The target is a nucleotidyl transferase of the AbiEii/AbiGii toxin family, from the Patescibacteria group: MDLVSLLKIVKRRLDKSSISYMVSGGIAVSFWGFPRTTHDINIVIEAEEKDKNKIIKLFEKDFYISDEAVEEAIKNRFTFNVIDNKSGLKIDFWLIKRDAFGKSEFSRKIRRKMFCENIYIISPEDLILCRLIGFEETKSDRLLQDAKSILQTSKVNMDYVKNWAEKQGTLEILNKLLK

The starting binder is a 126-residue nanobody: QVQLVESGGGLVQAGGSLRLSCAASGRYFRKMAMGWFRQAPGKEREIVGAIRYDGSKTYYADSVRGRVTISRDYAQNTVYLQMNSLKPEDTAVYYCAAATSFANFKKSIFFTNFYWGQGTQVTVSS

Computed backbone of the complex, before any changes:
């Protein structure tokens, strides 16, 4: 099984269970910016404590999934991973943050045809913002390169990006990329 | 999402002590379980121990139980492995690891379930 086939399986299961989601991470960077190799799938979902058993049931038969990890992720609005037993490929599920940016980001997800499927994907603006936040914390050059790639390849609402970057303390990093 | 850099390895005599450090970067350190693995020449990578994101639980492999202590410093974003009463069989490359859940350290067989440092060599002479 390859990464694209895995993504299709996962999105179809989420749709069947009516779990709202959007694809982010390296797959989204390849869609909005320059394509690049990625080794896992990153998906943001909306879920509450009551959804825990439903999520576990979606994957427990053919994936590694931890009940404790799912419970902690939902409680802490964090992440849990799911690993395909056959391929060893990893899916990282992220819970929506309950702050203003998290709510805005998820409400702005975009439906696009990818790999012959209709898939919800993070907006290019919000992906830039996520990459800038990540760079501030890790100093990973790849995250800056991702943000620059999106800026070079996709049309973005720059007023929206600058407004959020100011609130998030990443405006100086953004301006450096624009020069 | 998290970068890990180990330090503190080196050569030590049997019966001695050594403290390994793992500097973590990224905004999620406070939410991640942290731990240590080791790999001796010709052997598989094995768990040494782990600590929950909030410090409330620790786990230690039987081979090191009573001789090692894992702690974390949230202000410095650092995890420590204090090793005492070192034996020649403790000679290995020691890897810092991070996971989204403490349970992954006890149950997961998938190394892709962890973020890894590059390792630091510990050599215990007899």
């Amino acid at each position: 099984m390859d990464l694209v086939s895995l993504l299709k399986i996962v999105k179809r299961r989420l749709d069947k269970s009516s779990i709202s989601y959007m694809v982010s991470g390296g797959i989204a960077v390849s869609f909005w910016g320059f394509p690049r190799t990625t080794h896992d799938i990153n998906i943001v979902i909306e879920a509450e404590e009551k959804d825990k058993n439903k999520i576990i049931k979606l994957f427990e038969k053919d994936f590694y999934i931890s009940d404790e990890a799912v419970e902690e992720a939902i409680k802490n609005r964090f992440t849990f991973n799911v690993i395909d037993n056959k391929s060893g490929l990893k899916i990282d599920f992220w819970l929506i943050k309950r702050d203003a940016f998290g709510k805005s980001e998820f409400s702005r997800k975009i439906r696009r045809k990818m790999f012959c499927e209709n898939i919800y994907i993070i907006s290019p603006e919000d992906l830039i913002l996520c990459r800038l936040i990540g760079f501030e914390e890790t100093k990973s050059d790849r995250l800056l390169q991702d943000a620059k790639s999106i800026l070079q390849t996709s049309k973005v609402n720059m007023d929206y990006v600058k407004n959020w970057a100011e609130k998030q303390g990443t405006l100086e990093i953004l301006n450096k990329l624009l020069k | 999402q998290v970068q890990l850099v180990e330090s503190g390895g080196g050569l030590v005599q049997a019966g001695g002590s050594l403290r390994l450090s793992c500097a973590a970067s990224g905004r999620y350190f406070r939410k991640m379980a942290m731990g240590w693995f080791r790999q001796a020449p010709g052997k598989e990578r094995e768990i040494v121990g782990a600590i929950r994101y909030d410090g409330s639980k620790t786990y230690y492999a039987d081979s090191v139980r009573g001789r090692v202590t894992i702690s974390r410093d949230y202000a410095q974003n650092t995890v420590y492995l204090q090793m005492n009463s070192l034996k020649p069989e403790d000679t290995a490359v020691y890897y810092c690891a991070a996971a989204t859940s403490f349970a992954n350290f006890k149950k997961s067989i998938f190394f892709t379930n962890f973020y890894w440092g590059q390792g630091t060599q510990v050599t215990v002479s007899s």

The site mixes greasy and charged surfaces. The binder's CDR1 loop meets target Phe78, Trp94 and Glu137, CDR2 reaches the helix carrying target Glu68 and Glu72, and CDR3 stretches from that helix to target Tyr64 and Ile83. Numbering runs sequentially along each chain and follows no antibody scheme.

All structures and binding outcomes here are computed predictions, not measurements. Each trial changes the best binder so far, called the template, and is compared with it.

Trial 1. What does M32L/Y53K do, given that binder Met32 in CDR1 rests on target Phe78 and binder Tyr53 in CDR2 grazes target Asn76?

Result: A large predicted loss, with no reliable binding arrangement. Branched leucine may fit the ring less well than flexible methionine, though either change could be responsible.

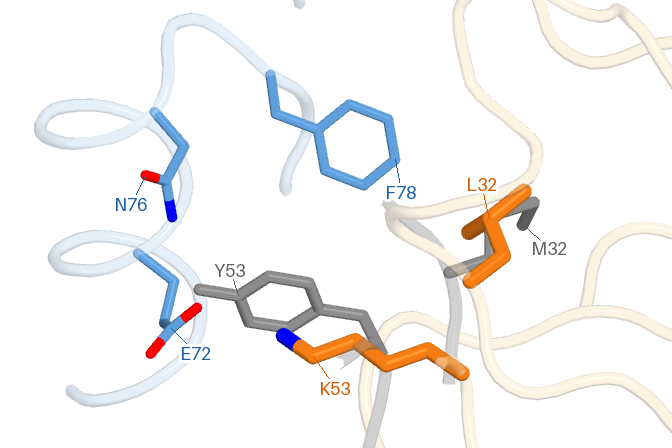
M32L/Y53K near target Glu72, Asn76 and Phe78, with old side chains in gray, new ones in orange and target residues in blue. These views use one predicted model apiece and draw its polar contacts as dashes; only those that persist from model to model count as bonds in the text.

Trial 2. Binder Tyr28 in CDR1 lies against target Phe78 and Trp94, while binder Thr112 in CDR3 makes backbone-mediated hydrogen bonds with target Gly88 and Lys90. How does Y28L/T112S fare?

Result: It ranks far lower and cannot be placed confidently on the target. Serine could in principle keep threonine's bonds, so the missing aromatic ring is a plausible but unproven cause.

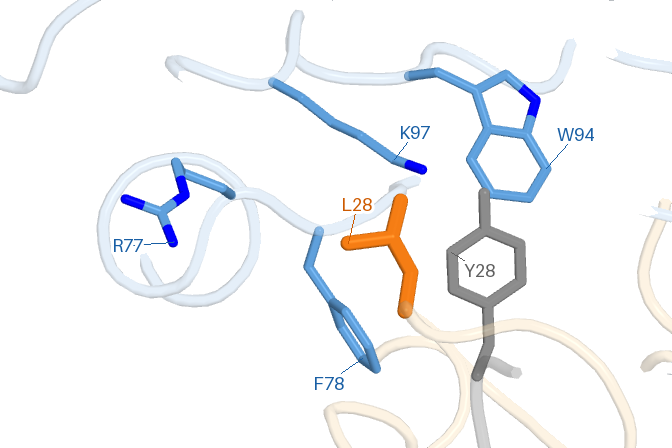
Y28L beside target Arg77, Phe78, Trp94 and Lys97.

Trial 3. Binder Arg52 in CDR2 forms a salt bridge with target Glu72, and binder Ser108 in CDR3 touches target Tyr64. What follows from R52T/S108L?

Result: Predicted binding is much weaker, and the complex is uncertain. Short, neutral threonine cannot replace the salt bridge, which may matter on this acidic helix. Leucine might also crowd the target tyrosine.

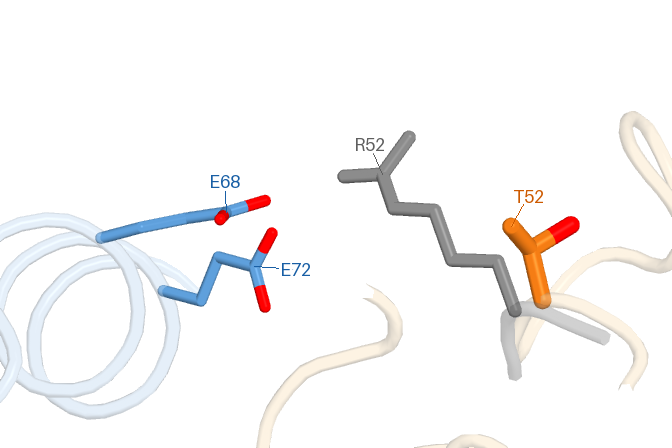
R52T with target Glu68 and Glu72.

Trial 4. What about S108R/F110Y, where both CDR3 residues contact target Tyr64 and binder Phe110 also leans on target Ile83?

Result: The predicted effect is strongly negative, with no dependable placement. A new charge and a hydroxyl on the ring may be poorly accommodated on this largely hydrophobic patch.

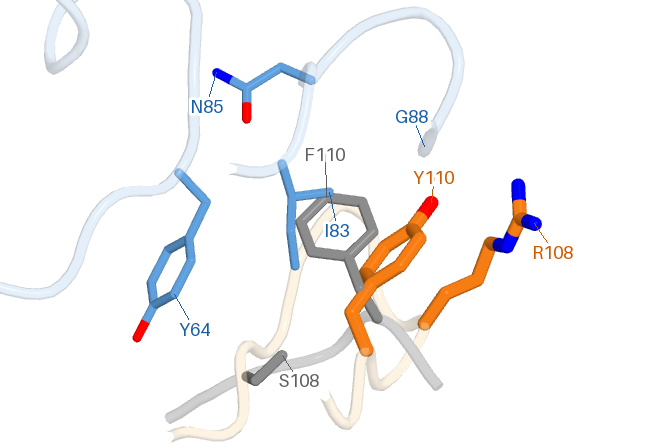
S108R/F110Y among target Tyr64, Ile83, Asn85 and Gly88.

Trial 5. Binder Arg27 in CDR1 holds target Glu137 through packing, a salt bridge and a backbone hydrogen bond. What happens with R27L/F110Y, which also revisits the ring against target Tyr64 and Ile83?

Result: Another large predicted loss without a clear binding mode. F110Y is common to this trial and the previous one, but the lost positive charge is also a suspect.

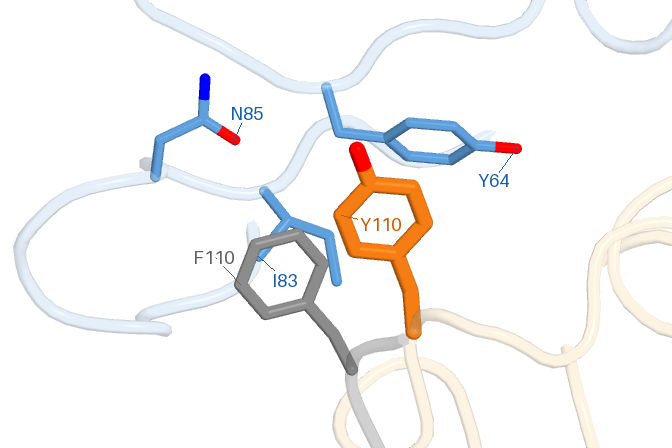
F110Y next to target Tyr64, Ile83 and Asn85.

Trial 6. What does R27W do alone, putting a broad ring in place of the arginine paired with target Glu137?

Result: It is expected to reduce affinity sharply, and no trustworthy complex emerges. This isolates position 27 and suggests that bulk cannot substitute for charge opposite the glutamate.

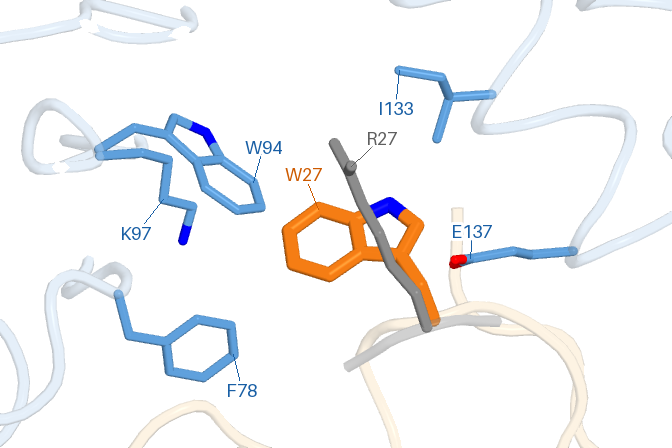
R27W overlaid on the template's pose, near target Phe78, Trp94, Lys97, Ile133 and Glu137.

Trial 7. How does Y28W fare, enlarging the binder ring that sits against target Phe78 and Trp94?

Result: It ranks lower, with its placement unresolved. Alongside the leucine trial, this suggests that tyrosine's particular size and shape matter beyond simple hydrophobicity.

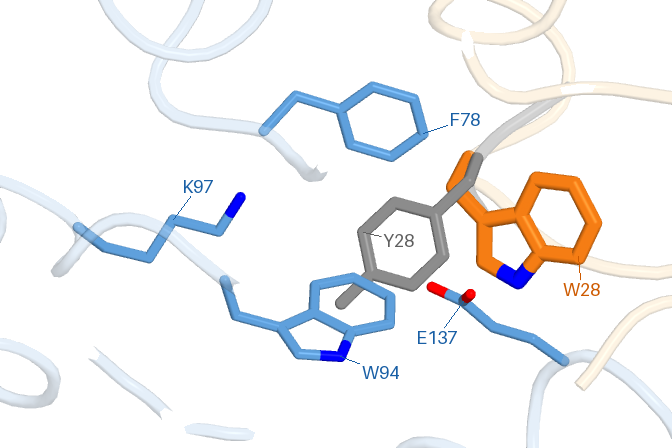
Y28W laid onto the template's pose, with target Phe78, Trp94, Lys97 and Glu137.

Trial 8. Binder Ala33 in CDR1 has no consistent contact with the target. What comes of removing its methyl group with A33G?

Result: A predicted gain, and A33G enters the template. Glycine makes no steady contact either, but other residues shift. Binder Tyr53 now rests on target Glu72 and Asn76, binder Lys57 forms a salt bridge with target Glu68, and binder Phe110 leaves target Tyr64. Extra room or backbone freedom may let CDR2 settle against the helix.

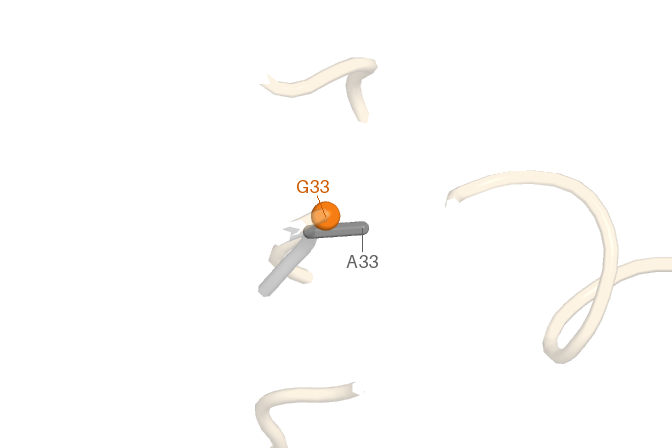
A33G, with no target residue close enough to be drawn.

Trial 9. In CDR3, binder Ala103 sits against target Glu68, and binder Asn113 now only brushes target Asn81, Ile83 and Lys90. What is the effect of A103K/N113I?

Result: Predicted binding is far weaker, with no reliable structure to explain why. Lysine beside glutamate looks attractive, but the long chain may not fit, or isoleucine may suit its partly polar surroundings poorly.

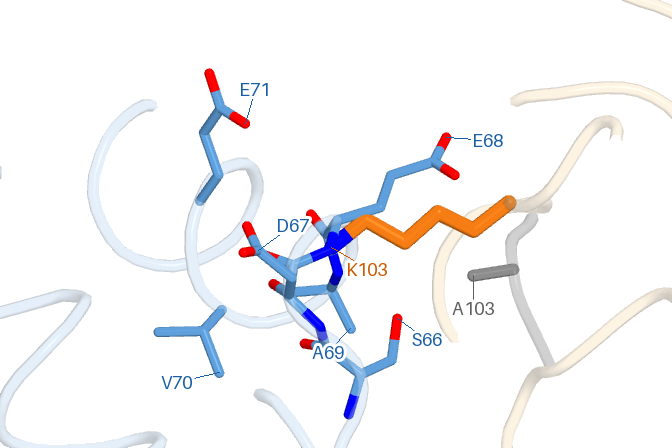
A103K superimposed on the template's pose, along target Ser66 through Glu71.

Trial 10. Binder Asn104 in CDR3 hydrogen-bonds to target Asn81, and binder Tyr28 still meets target Phe78 and Trp94. Where does Y28W/N104L rank?

Result: Far lower, and its docking is uncertain. Y28W was already unfavorable on the earlier template, and leucine's inability to make a side-chain hydrogen bond may add to the cost.

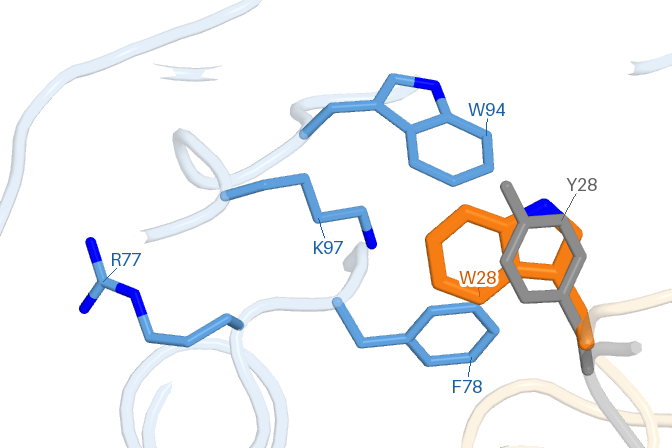
Y28W placed on the template's pose, beside target Arg77, Phe78, Trp94 and Lys97.

Trial 11. What does F102W/N104Y do in CDR3, where binder Phe102 skims target Glu68 and Glu72 and binder Asn104 bonds to target Asn81?

Result: The pair is expected to enhance affinity, and both changes are carried forward. Binder Trp102 lies against target Glu68 and hydrogen-bonds to it, plausibly through the ring NH that phenylalanine lacks. Binder Tyr104 contacts target Tyr64, Ser66, Ala69 and Asn81 and bonds to the Asn81 backbone, while binder Phe110 regains target Tyr64. Both new rings combine packing with a polar bond, which probably helps, though their shares cannot be separated.

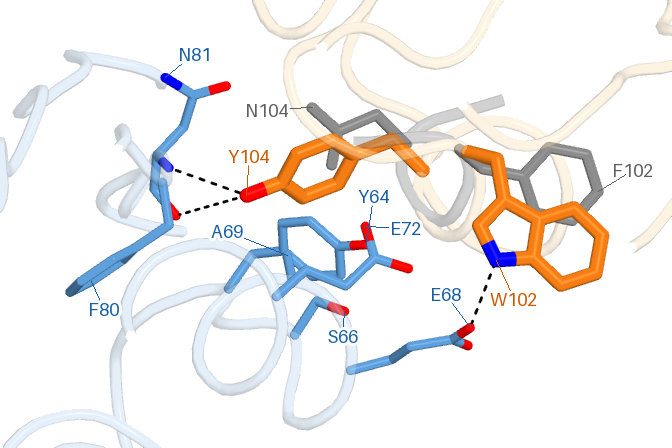
F102W/N104Y facing target Tyr64, Ser66, Glu68, Ala69, Glu72 and Asn81.

Trial 12. Binder Ser101 in CDR3 touches target Ala69 and hydrogen-bonds to target Glu72, while binder Tyr104 holds the contacts just described. How does S101K/Y104W compare?

Result: The predicted effect is strongly negative, leaving no convincing complex. Both replacements are larger and lack a hydroxyl, so crowding and lost hydrogen bonds are reasonable guesses.

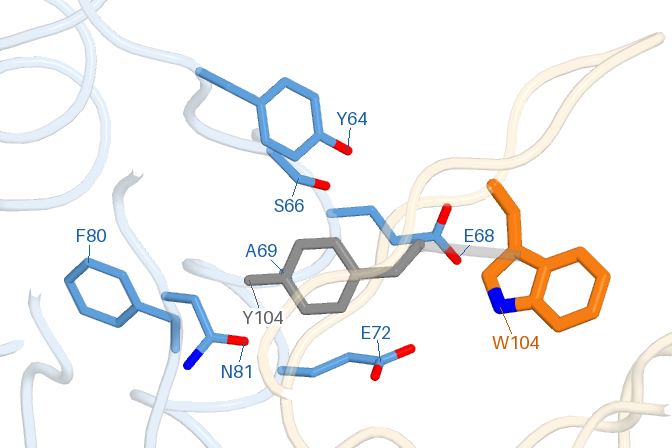
Y104W overlaid on the template's pose, near target Tyr64, Ser66, Ala69, Phe80 and Asn81.

Trial 13. What happens with R27Y/N113F, when binder Arg27 pairs with target Glu137 and binder Asn113 now hydrogen-bonds to target Asn81?

Result: A large predicted loss, with no settled binding mode. Trading away both polar interactions may explain it, consistent with the earlier trials at these positions.

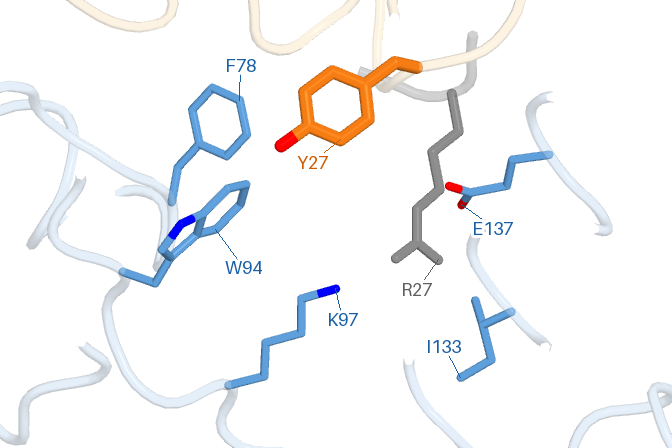
R27Y laid onto the template's pose, with target Phe78, Trp94, Lys97, Ile133 and Glu137.

Trial 14. Binder Ala103 contacts target Glu68, and binder Phe110 covers target Tyr64 and Ile83. What does A103T/F110A bring?

Result: Predicted binding is weaker. Binder Thr103 keeps the contact with target Glu68 and adds a hydrogen bond to target Ser66, but binder Ala110 merely grazes target Asn85. Elsewhere, binder Arg52 gains a salt bridge to target Glu68, binder Asn113 meets target Ile83, and binder Thr100 loses target Phe78. The missing phenyl ring probably outweighs the additions.

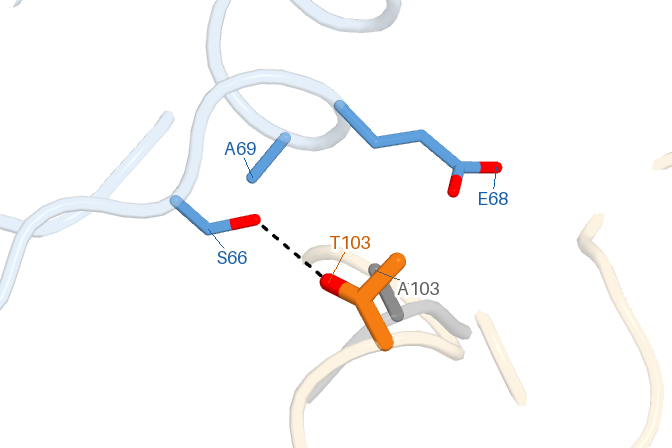
A103T beside target Ser66, Glu68 and Ala69.

Trial 15. In CDR3, binder Thr100 rests on target Phe78 and Thr79 and bonds to the latter's backbone, whereas binder Phe111 has no lasting target contact. How does T100P/F111L fare?

Result: The predicted effect is positive, and both changes join the template. Binder Pro100 keeps only the packing against target Thr79, binder Leu111 makes no steady contact, and binder Arg52 gains a salt bridge to target Glu68. These contacts do not fully explain the gain. Proline may stiffen the loop in a useful shape, or leucine may help it fold.

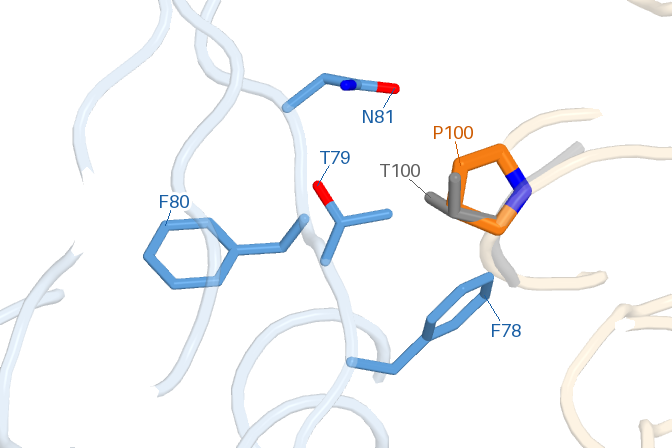
T100P alongside target Phe78, Thr79, Phe80 and Asn81.

Trial 16. What follows from R27H/Y53D, with binder Arg27 holding target Glu137 and binder Tyr53 lying on target Glu72 and Asn76?

Result: The design ranks far lower. Binder His27 still touches target Glu137 but loses the salt bridge and backbone hydrogen bond. Binder Asp53 bonds to target Asn76 while bringing negative charge close to target Glu72. Lost attraction and new repulsion probably both contribute.

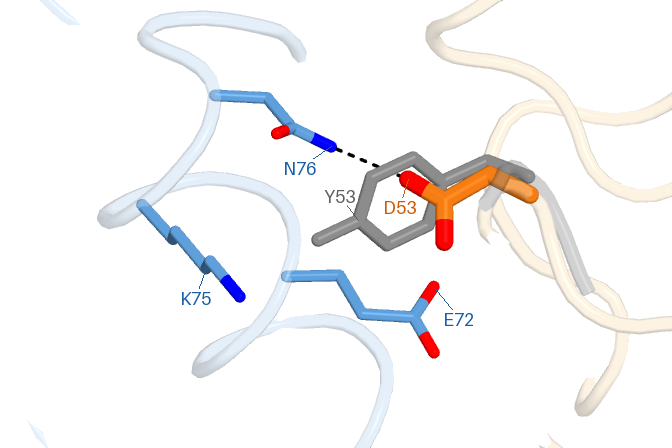
Y53D near target Glu72, Lys75 and Asn76.

The best design is the template from trial 15, carrying A33G/T100P/F102W/N104Y/F111L. It ranks far higher than the start, and its interface is predicted with confidence.

Its sequence is: QVQLVESGGGLVQAGGSLRLSCAASGRYFRKMGMGWFRQAPGKEREIVGAIRYDGSKTYYADSVRGRVTISRDYAQNTVYLQMNSLKPEDTAVYYCAAAPSWAYFKKSIFLTNFYWGQGTQVTVSS

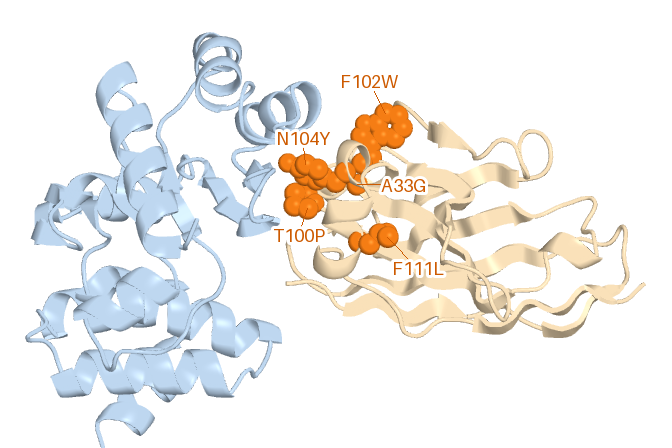
The whole final complex, with the target pale blue, the binder pale orange and side chains that differ from the start as orange spheres.

Against this target, the predictions favor arginines facing the glutamates: binder Arg27 at target Glu137, and binder Arg52 at target Glu68 and Glu72. They also favor well-fitted hydrophobic cover, with binder Tyr28 and Met32 on target Phe78 and binder Phe110 on target Tyr64 and Ile83. Around the acidic helix, they prefer a small serine at binder position 101 and rings with polar groups, namely Tyr53, Trp102 and Tyr104. Glycine at 33, and proline at 100 together with leucine at 111, appear to help through loop shape.

The predictions disfavor removing those arginines, resizing binder Tyr28, replacing binder Phe110, putting an acid beside target Glu72, or adding lysine at binder position 101 or 103 simply because a glutamate is near. Only positions 27, 28 and 33 are tested alone, so the other preferences are inferred from paired changes.